A nanobody against RecX: single replacements across one interface

The part of the target covered by this binder was mostly helical, a patch where greasy leucines lay among charged and polar side chains. The target was the regulatory protein RecX from Cyclobacteriaceae, possibly only one domain of it; RecX proteins are best known for restraining the recombinase RecA. The binder was a nanobody, a single antibody domain that reaches its target mainly through three loops, CDR1, CDR2 and CDR3. Everything below, structures and outcomes alike, was computed by a model and not measured, so whether any of these designs really binds is unknown.

Target, RecX: MSLPEKENLGQMASLESLPSEVWNRAASFCAYQERCELEVRAKLQELEVPDALIGSVLERLAEEGFLDERRFVESFVRGRFSIKKWGRVRIRQELKLRGISDELILFGMELIEDEVYQEVLNGLADRKWAATREANPFIKKAKLQRFLLFRGFETDLIRETMERLSRQPS

Starting nanobody: QVQLQESGGGLVQPGGSLRLSCAASGSVSSIKSTGWYRQPPGKQREWVATITSSGKTNYADSVKGRFAISRDNAKNTVYLQMNDLKPEDTAVYYCNALTRGGVSWGQGTQVTVSS

Here is the predicted structure of the unmutated complex.
């Protein structure tokens, strides 16, 4: 680490312009779970960080590794797909709303292997079909379709899944 | 709690223009971003555009150069200016808003582009 340059003897608008407790709260917010820039900006506003400083604080949080949107996307996709069993359509829409770039969204979608994706869809569909006590087969199919669409699975995959379940004798 | 109400939909000829409005009420200071989505007949809802509280905008490829999202903070309203409309833009258009408590949706407004 080099010493500060001698020519710049004026007051530095460095880290000293931000109270250490505010910095610690912001860093802890990011450490607790992965955050996107939108979430961290909202937190800084809640902590009453002046608007003029928000950009600098975000840059420092990123430089120190607390804020990383690639890591956020990894965590988000894993959590929503592997744990909450959301389909790609819903995951993509939620990332768009959070201001995530198309490049990072593509990266996130590539983390979901097609075979695993199909297995999750089939498991959800089989369980929902078996649990749906509906005598009318058209209404039963409509309930399954609504359920899978809400979770964000692609319409063509849903159609194939419903055709498979409709062909099963019991 | 944030409530959203869309307006400005209607029937328009190909090549025409419409401006949609998404008026927000309630805890509007908590809004982090607002998005526009559309659901074409017989299809899943798809993303159209987003504007963040800092004013950053992003658009779906299918509407880039034709649609513009903007915000009027004094009116707590987000707009979607839609130019050079095509029959494939026919859909129910929804706005939503991301807050700390989650996502709130409007009821939707119908846009029909005659072919």
């Amino acid at each position: 680490m080099s010493l500060p340059e001698k020519e710049n003897l004026g007051q530095m608008a460095s880290l000293e312009s931000l109270p250490s407790e505010v910095w610690n709260r912001a860093a802890s917010f990011c450490a607790y779970q992965e955050r996107c820039e939108l979430e961290v900006r909202a937190k800084l506003q809640e902590l009453e960080v002046p608007d003029a400083l928000i950009g600098s604080v975000l840059e420092r949080l990123a430089e120190e590794g607390f804020l990383d949107e690639r890591r956020f996307v990894e965590s988000f996709v894993r959590g929503r797909f592997s744990i909450k069993k959301w389909g790609r359509v819903r995951i993509r829409q939620e990332l768009k709303l959070r201001g995530i770039s198309d490049e990072l969204i593509l990266f996130g979608m590539e983390l979901i292997e097609d075979e695993v994706y199909q297995e999750v869809l089939n498991g959800l569909a089989d369980r929902k079909w078996a649990a749906t006590r509906e005598a009318n087969p058209f209404i039963k199919k409509a309930k399954l379709q609504r359920f899978l669409l809400f979770r964000g699975f692609e319409t063509d995959l849903i159609r194939e899944t419903m055709e498979r379940l409709s062909r099963q004798p019991s | 709690q944030v409530q959203l109400q869309e307006s400005g939909g209607g029937l328009v000829q190909p090549g025409g223009s419409l401006r949609l409005s998404c008026a927000a009420s309630g805890s509007v200071s908590s809004i982090k971003s607002t998005g526009w989505y559309r659901q074409p007949p017989g299809k899943q809802r798809e993303w159209v555009a987003t504007i963040t509280s800092s004013g950053k905008t992003n658009y779906a490829d299918s509407v880039k150069g034709r649609f513009a999202i903007s915000r009027d903070n004094a009116k707590n309203t987000v707009y979607l200016q839609m130019n050079d409309l095509k029959p494939e833009d026919t859909a129910v258009y929804y706005c939503n808003a991301l807050t700390r408590g989650g996502v709130s949706w409007g009821q939707g407004t119908q846009v029909t582009v005659s072919s």

Numbering runs sequentially along each chain and does not follow an antibody numbering scheme.

On the target, the modelled site centred on L38 and A42 in one helix and on Q93, K96, L97 and R98 in another. In the starting design, CDR1 placed K32 against target L38 and A42, while the side chain of S33 hydrogen-bonded to the backbone of L97. From CDR2, T50 rested on L97 and T52 on L38. From CDR3, N96, L98 and V103 gathered around L97, and R100 formed a salt bridge with target E46. Framework residues Y37, Q44, R45 and W47 added contacts at the edge. Each candidate below changed the incumbent, meaning the best design so far, which at first was the starting nanobody.

Trial 1. The replacement was V103H, near the end of CDR3. In the incumbent, V103 made a nonpolar contact with target L97. The candidate was predicted to weaken binding, and the incumbent stayed. The model did not settle on a reliable placement for it, so no new contacts could be read. One plausible reason is that histidine, larger and more polar than valine, suited the neighborhood of a leucine less well in this setting.

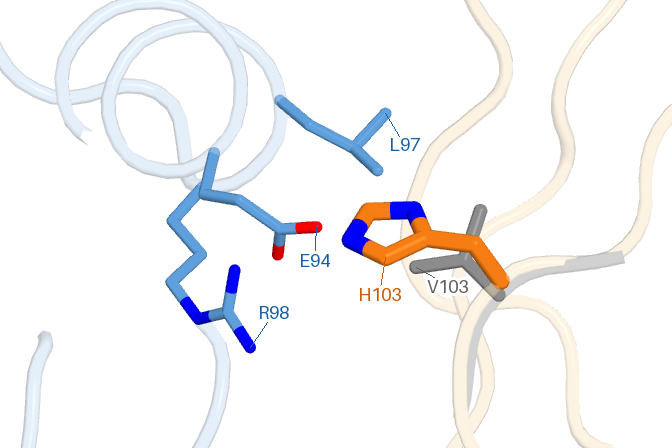
V103H laid onto the earlier design's pose, with the old side chain in gray, the new one in orange and target residues E94, L97 and R98 in blue. Dashes in these pictures mark polar contacts in a single prediction; the text follows the consensus of the predictions, so the two can differ.

Trial 2. S53Y put a large aromatic ring into CDR2, where S53 had made no lasting contact with the target. Binding was predicted to weaken, so the incumbent was kept. The modelled position of the candidate was too uncertain to show what the ring touched. Its bulk may have been hard to accommodate, but the contacts did not settle the matter.

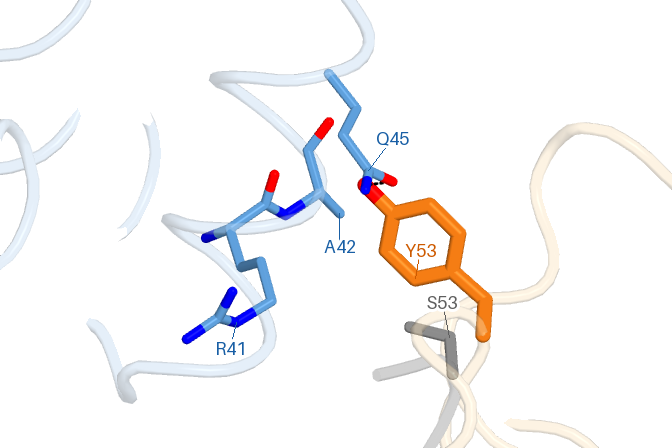
S53Y in CDR2, with target residues R41, A42 and Q45.

Trial 3. L98I exchanged one nonpolar side chain for another of equal size in CDR3. L98 had been lying against target L97 and R98. The prediction was again for weaker binding, and the incumbent held. No dependable pose emerged for I98. Since size and greasiness were matched, the difference in shape, with isoleucine branching closer to the backbone, was the likeliest cause.

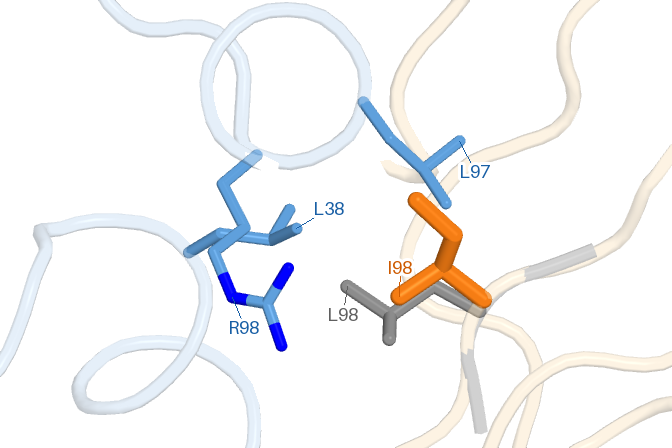
L98I laid onto the earlier design's pose, with target residues L38, L97 and R98.

Trial 4. G35L gave a side chain to a CDR1 position that had none. G35 had only grazed target L97. This candidate, too, was predicted to weaken binding and was set aside. The model could not place it with confidence. A likely explanation is that there was little room beside G35 for a side chain of leucine's size.

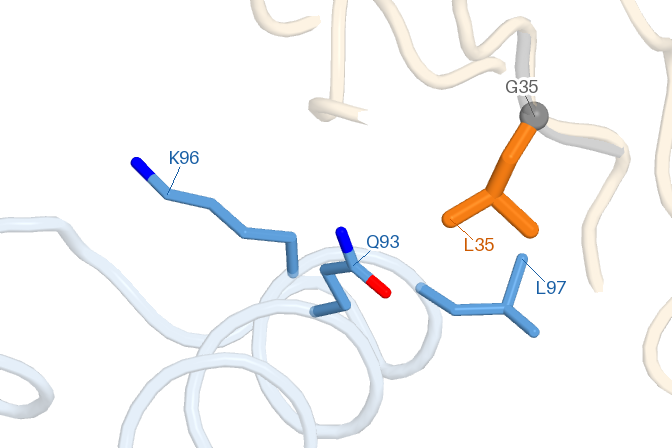
G35L laid onto the earlier design's pose, with target residues Q93, K96 and L97.

Trial 5. L98T returned to the CDR3 leucine that covered target L97 and R98, this time with a smaller, partly polar side chain. The model expected weaker binding, and L98 remained in the incumbent. The candidate's contacts could not be read with any certainty. Threonine probably offered too little nonpolar surface to replace what leucine had given.

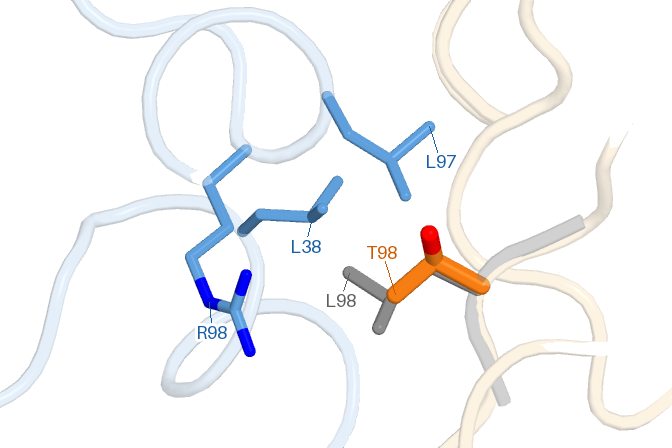
L98T laid onto the earlier design's pose, with target residues L38, L97 and R98.

Trial 6. S33M changed the CDR1 serine whose side chain hydrogen-bonded to the backbone of target L97. Binding was predicted to weaken, and the incumbent was unchanged. The pose was unreliable, so M33 could not be assigned a contact. Methionine is longer and has no hydroxyl, so it probably could not supply the lost hydrogen bond.

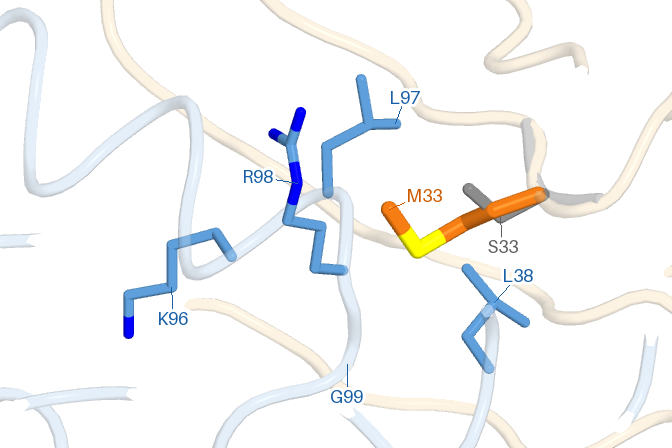
S33M laid onto the earlier design's pose, with target residues L38, K96, L97, R98 and G99.

Trial 7. G35R placed a long, positively charged side chain at the CDR1 glycine that had lightly brushed target L97. It was predicted to weaken binding and was not carried forward. Once more, the model gave no trustworthy placement. Arginine and the leucine tried earlier at this position differ in charge but are both far larger than glycine, so crowding was the simplest shared explanation.

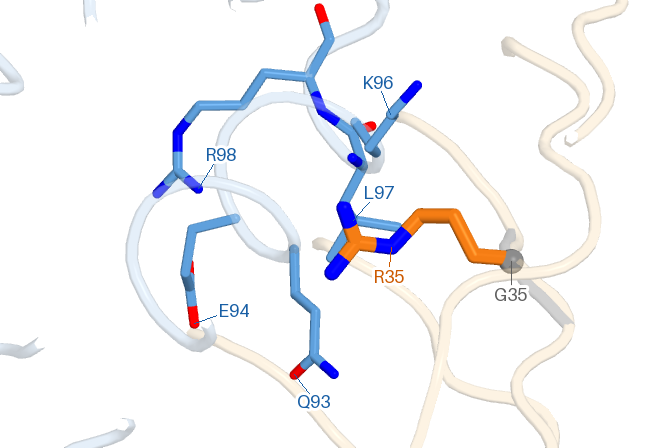
G35R laid onto the earlier design's pose, with target residues Q93, E94, K96, L97 and R98.

Trial 8. K32L replaced a charged CDR1 side chain with a nonpolar one. K32 had rested on target L38 and A42. This candidate was predicted to strengthen binding and became the new incumbent, carrying K32L. L32 kept the contact with L38, while the one with A42 was no longer seen. Leucine probably suited a nonpolar neighbor such as L38 better than a charged lysine did.

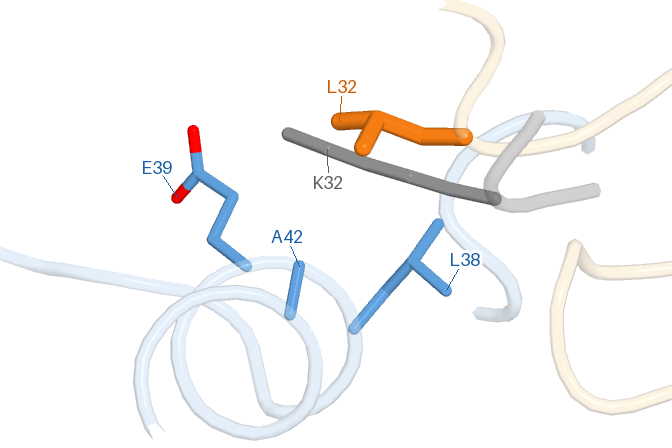
K32L in CDR1, with target residues L38, E39 and A42.

Trial 9. R100S shortened a CDR3 side chain and removed its charge. R100 had formed the salt bridge with target E46. Binding was predicted to strengthen, and the incumbent now carried K32L/R100S. S100 made no lasting contact of its own, and the hydrogen bond from the Y37 side chain to the backbone of target Q93 also disappeared. The contacts therefore did not explain the gain; one possibility is that holding a long, charged side chain in place had cost more than its salt bridge returned.

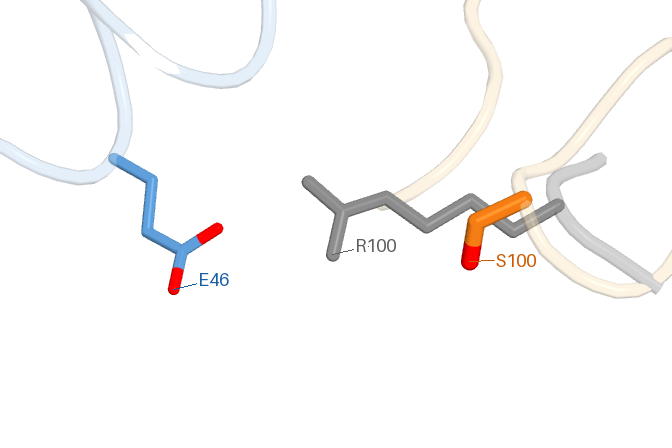
R100S in CDR3, with target residue E46.

Trial 10. L32K put lysine back at CDR1 position 32, now alongside S100. L32 had been resting on target L38. The model predicted much weaker binding, and L32 was retained. No confident arrangement was found for the candidate. As before, a charged side chain was probably a poor partner for the leucine on the target.

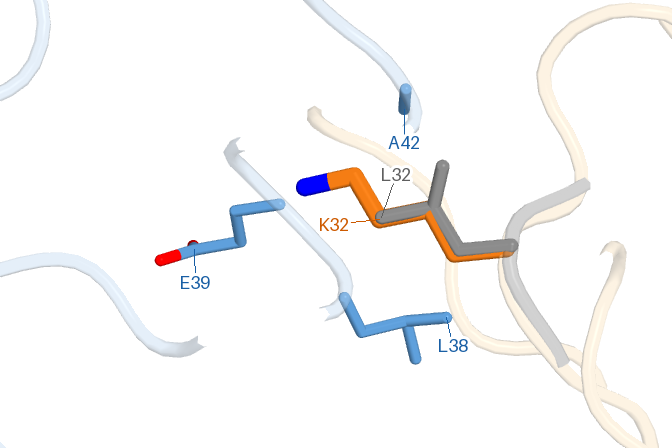
L32K laid onto the earlier design's pose, with target residues L38, E39 and A42.

Trial 11. L32D tested a short, negatively charged side chain at the same CDR1 position, again in place of the leucine touching target L38. Predicted binding weakened by a large margin, and the incumbent stood. D32 still touched L38, and Y37 regained its hydrogen bond to the backbone of target Q93, although Q44 lost its contact with target L149. Charge beside a nonpolar neighbor was the likely problem, since contact with L38 was itself preserved.

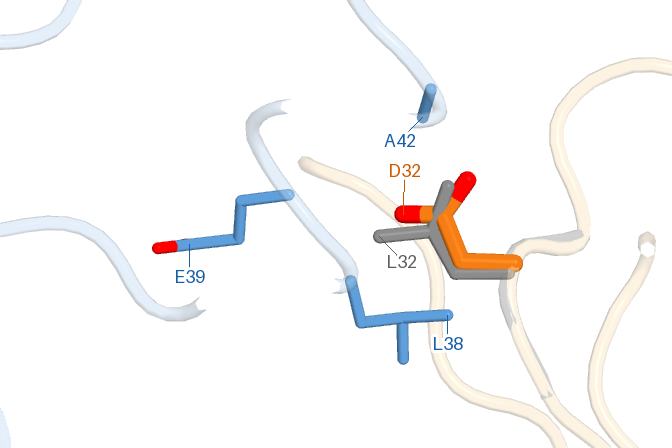
L32D in CDR1, with target residues L38, E39 and A42.

Trial 12. T50I substituted a slightly larger, fully nonpolar side chain in CDR2, where T50 sat against target L97. The candidate was predicted to weaken binding, and T50 stayed. I50 touched L97 as well, and the Y37 hydrogen bond to the backbone of target Q93 came back. Nothing in these contacts accounted for the loss.

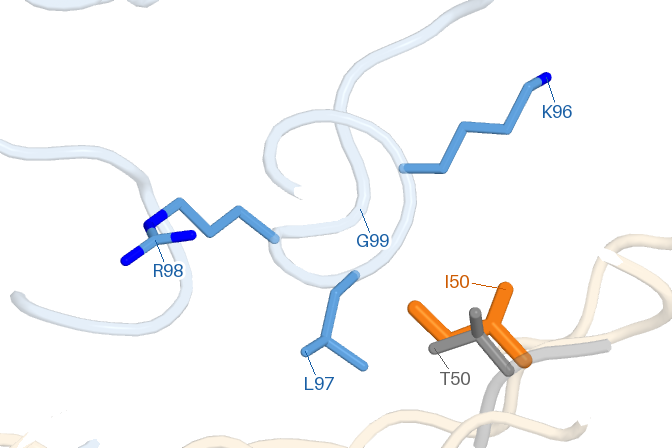
T50I in CDR2, with target residues K96, L97, R98 and G99.

Trial 13. V103H was tried again, this time on an incumbent that carried K32L/R100S. V103 still contacted target L97. Binding was now predicted to strengthen greatly, and the incumbent became K32L/R100S/V103H. The nanobody shifted on the target. H103 hydrogen-bonded to target E94 and lay against it, L32 added a contact with E39, S100 hydrogen-bonded to E39, and N58 reached K96. In exchange, Y37 lost its contact with Q93, and Q44 lost those with L149 and the backbone of F153. A polar histidine probably paired better with acidic E94 than valine could, although the gain may have belonged to the whole shifted pose.

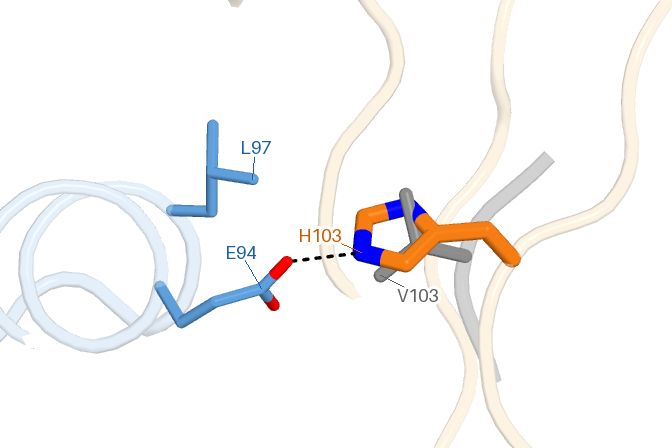
V103H in CDR3, with target residues E94 and L97.

Trial 14. S100T added one methyl group to the CDR3 serine that hydrogen-bonded to target E39. Predicted binding was about unchanged, and the incumbent was kept. T100 lost that hydrogen bond and only skimmed target A42, while Q44 regained its contact with L149. The hydrogen bond to E39 was apparently not essential to the prediction.

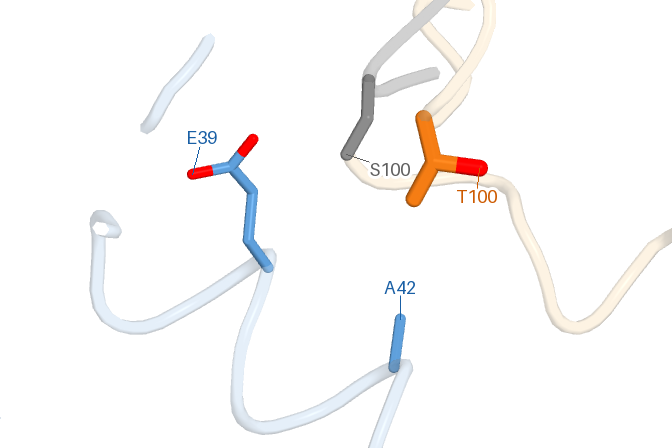
S100T in CDR3, with target residues E39 and A42.

Trial 15. S33P revisited the CDR1 serine and its side-chain hydrogen bond to the backbone of target L97. The candidate was predicted to weaken binding severely, so S33 remained. Its pose could not be trusted. Proline, like the methionine tried before it, has no hydroxyl with which to make that bond, which probably contributed.

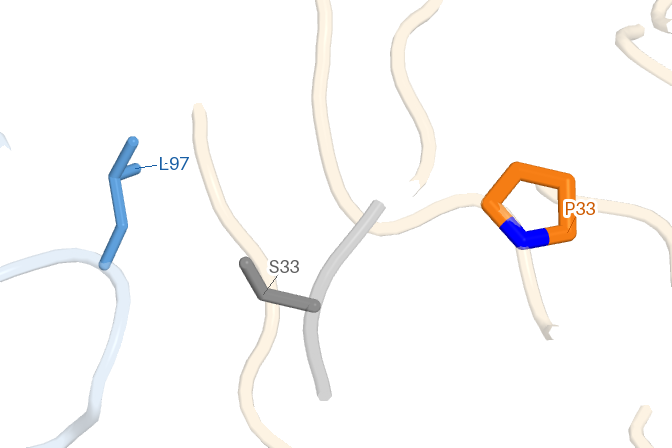
S33P laid onto the earlier design's pose, with target residue L97.

Trial 16. L32I kept CDR1 position 32 nonpolar but changed its shape. L32 had been touching target L38 and E39. Binding was predicted to stay about the same, and the incumbent did not change. I32 touched the same two residues, while S100 kept contact with E39 but lost its hydrogen bond. The two side chains are equally large and greasy, which probably made them interchangeable here.

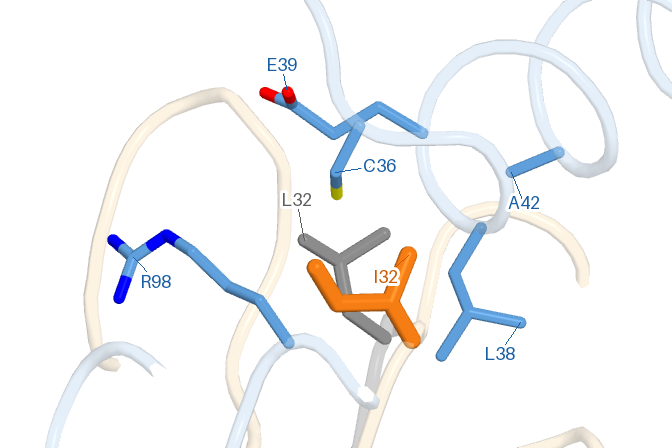
L32I in CDR1, with target residues C36, L38, E39, A42 and R98.

Trial 17. S100D put a negative charge at the CDR3 position whose serine hydrogen-bonded to target E39. The model saw little difference in binding, and the incumbent stayed in place. D100 sat near E39, which carries the same charge, and Q44 recovered its contact with L149. Some repulsion would be expected, so the contacts did not fully explain why the prediction held steady.

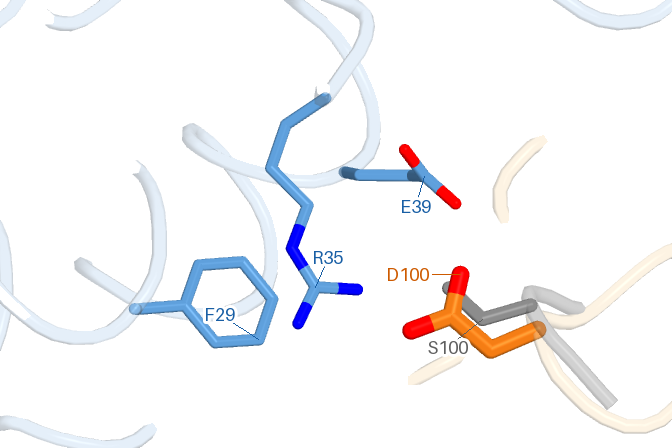
S100D in CDR3, with target residues F29, R35 and E39.

The overall best design was therefore the incumbent from trial 13, K32L/R100S/V103H, predicted to bind far more strongly than the starting nanobody.

Final nanobody: QVQLQESGGGLVQPGGSLRLSCAASGSVSSILSTGWYRQPPGKQREWVATITSSGKTNYADSVKGRFAISRDNAKNTVYLQMNDLKPEDTAVYYCNALTSGGHSWGQGTQVTVSS

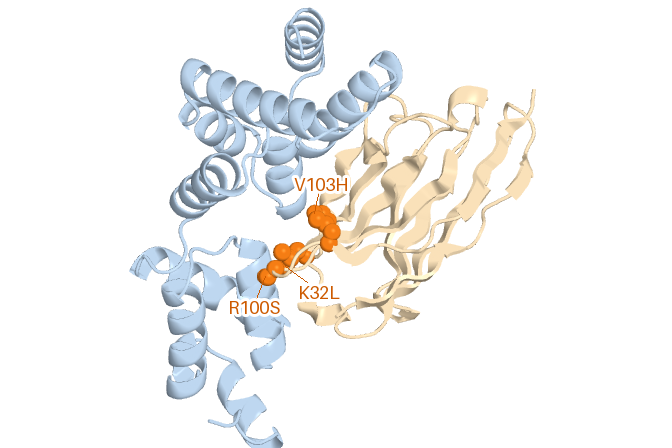
The whole final complex, with the target in pale blue, the binder in pale orange and the side chains changed from the start as orange spheres.

What this target wanted from a binder, according to the predictions, was a nonpolar side chain at binder position 32, next to target L38. Leucine and isoleucine served about equally well there, while lysine and aspartate were clearly unfavorable, so charge was the thing to avoid.

Around target L97, the predictions favored keeping what the nanobody already had. Position 33 called for a small side chain able to hydrogen-bond to the backbone of L97; methionine and proline both did worse. Position 98 favored leucine itself over isoleucine or threonine. Position 35 was best left as glycine, since both larger side chains tried there were unfavorable. Threonine was preferred over isoleucine at position 50, for reasons the contacts did not show, and serine over tyrosine at position 53.

At position 100, the predictions favored giving up arginine, even at the cost of its salt bridge with target E46. Serine, threonine and aspartate then scored about alike, so a short side chain mattered more than its exact chemistry.

Position 103 carried the largest gain and the strongest caution. Histidine, facing target E94, was favored only once K32L and R100S were both in place; in the starting design the same replacement was unfavorable. Which of those two earlier changes made the difference, or whether both were needed, was not tested. A replacement that fails in one design may therefore merit another try after its surroundings have changed.

In the final model, T52 against target L38, N58 against K96 and W47 against Q93 completed the interface. None of the three was varied, so their importance remained open.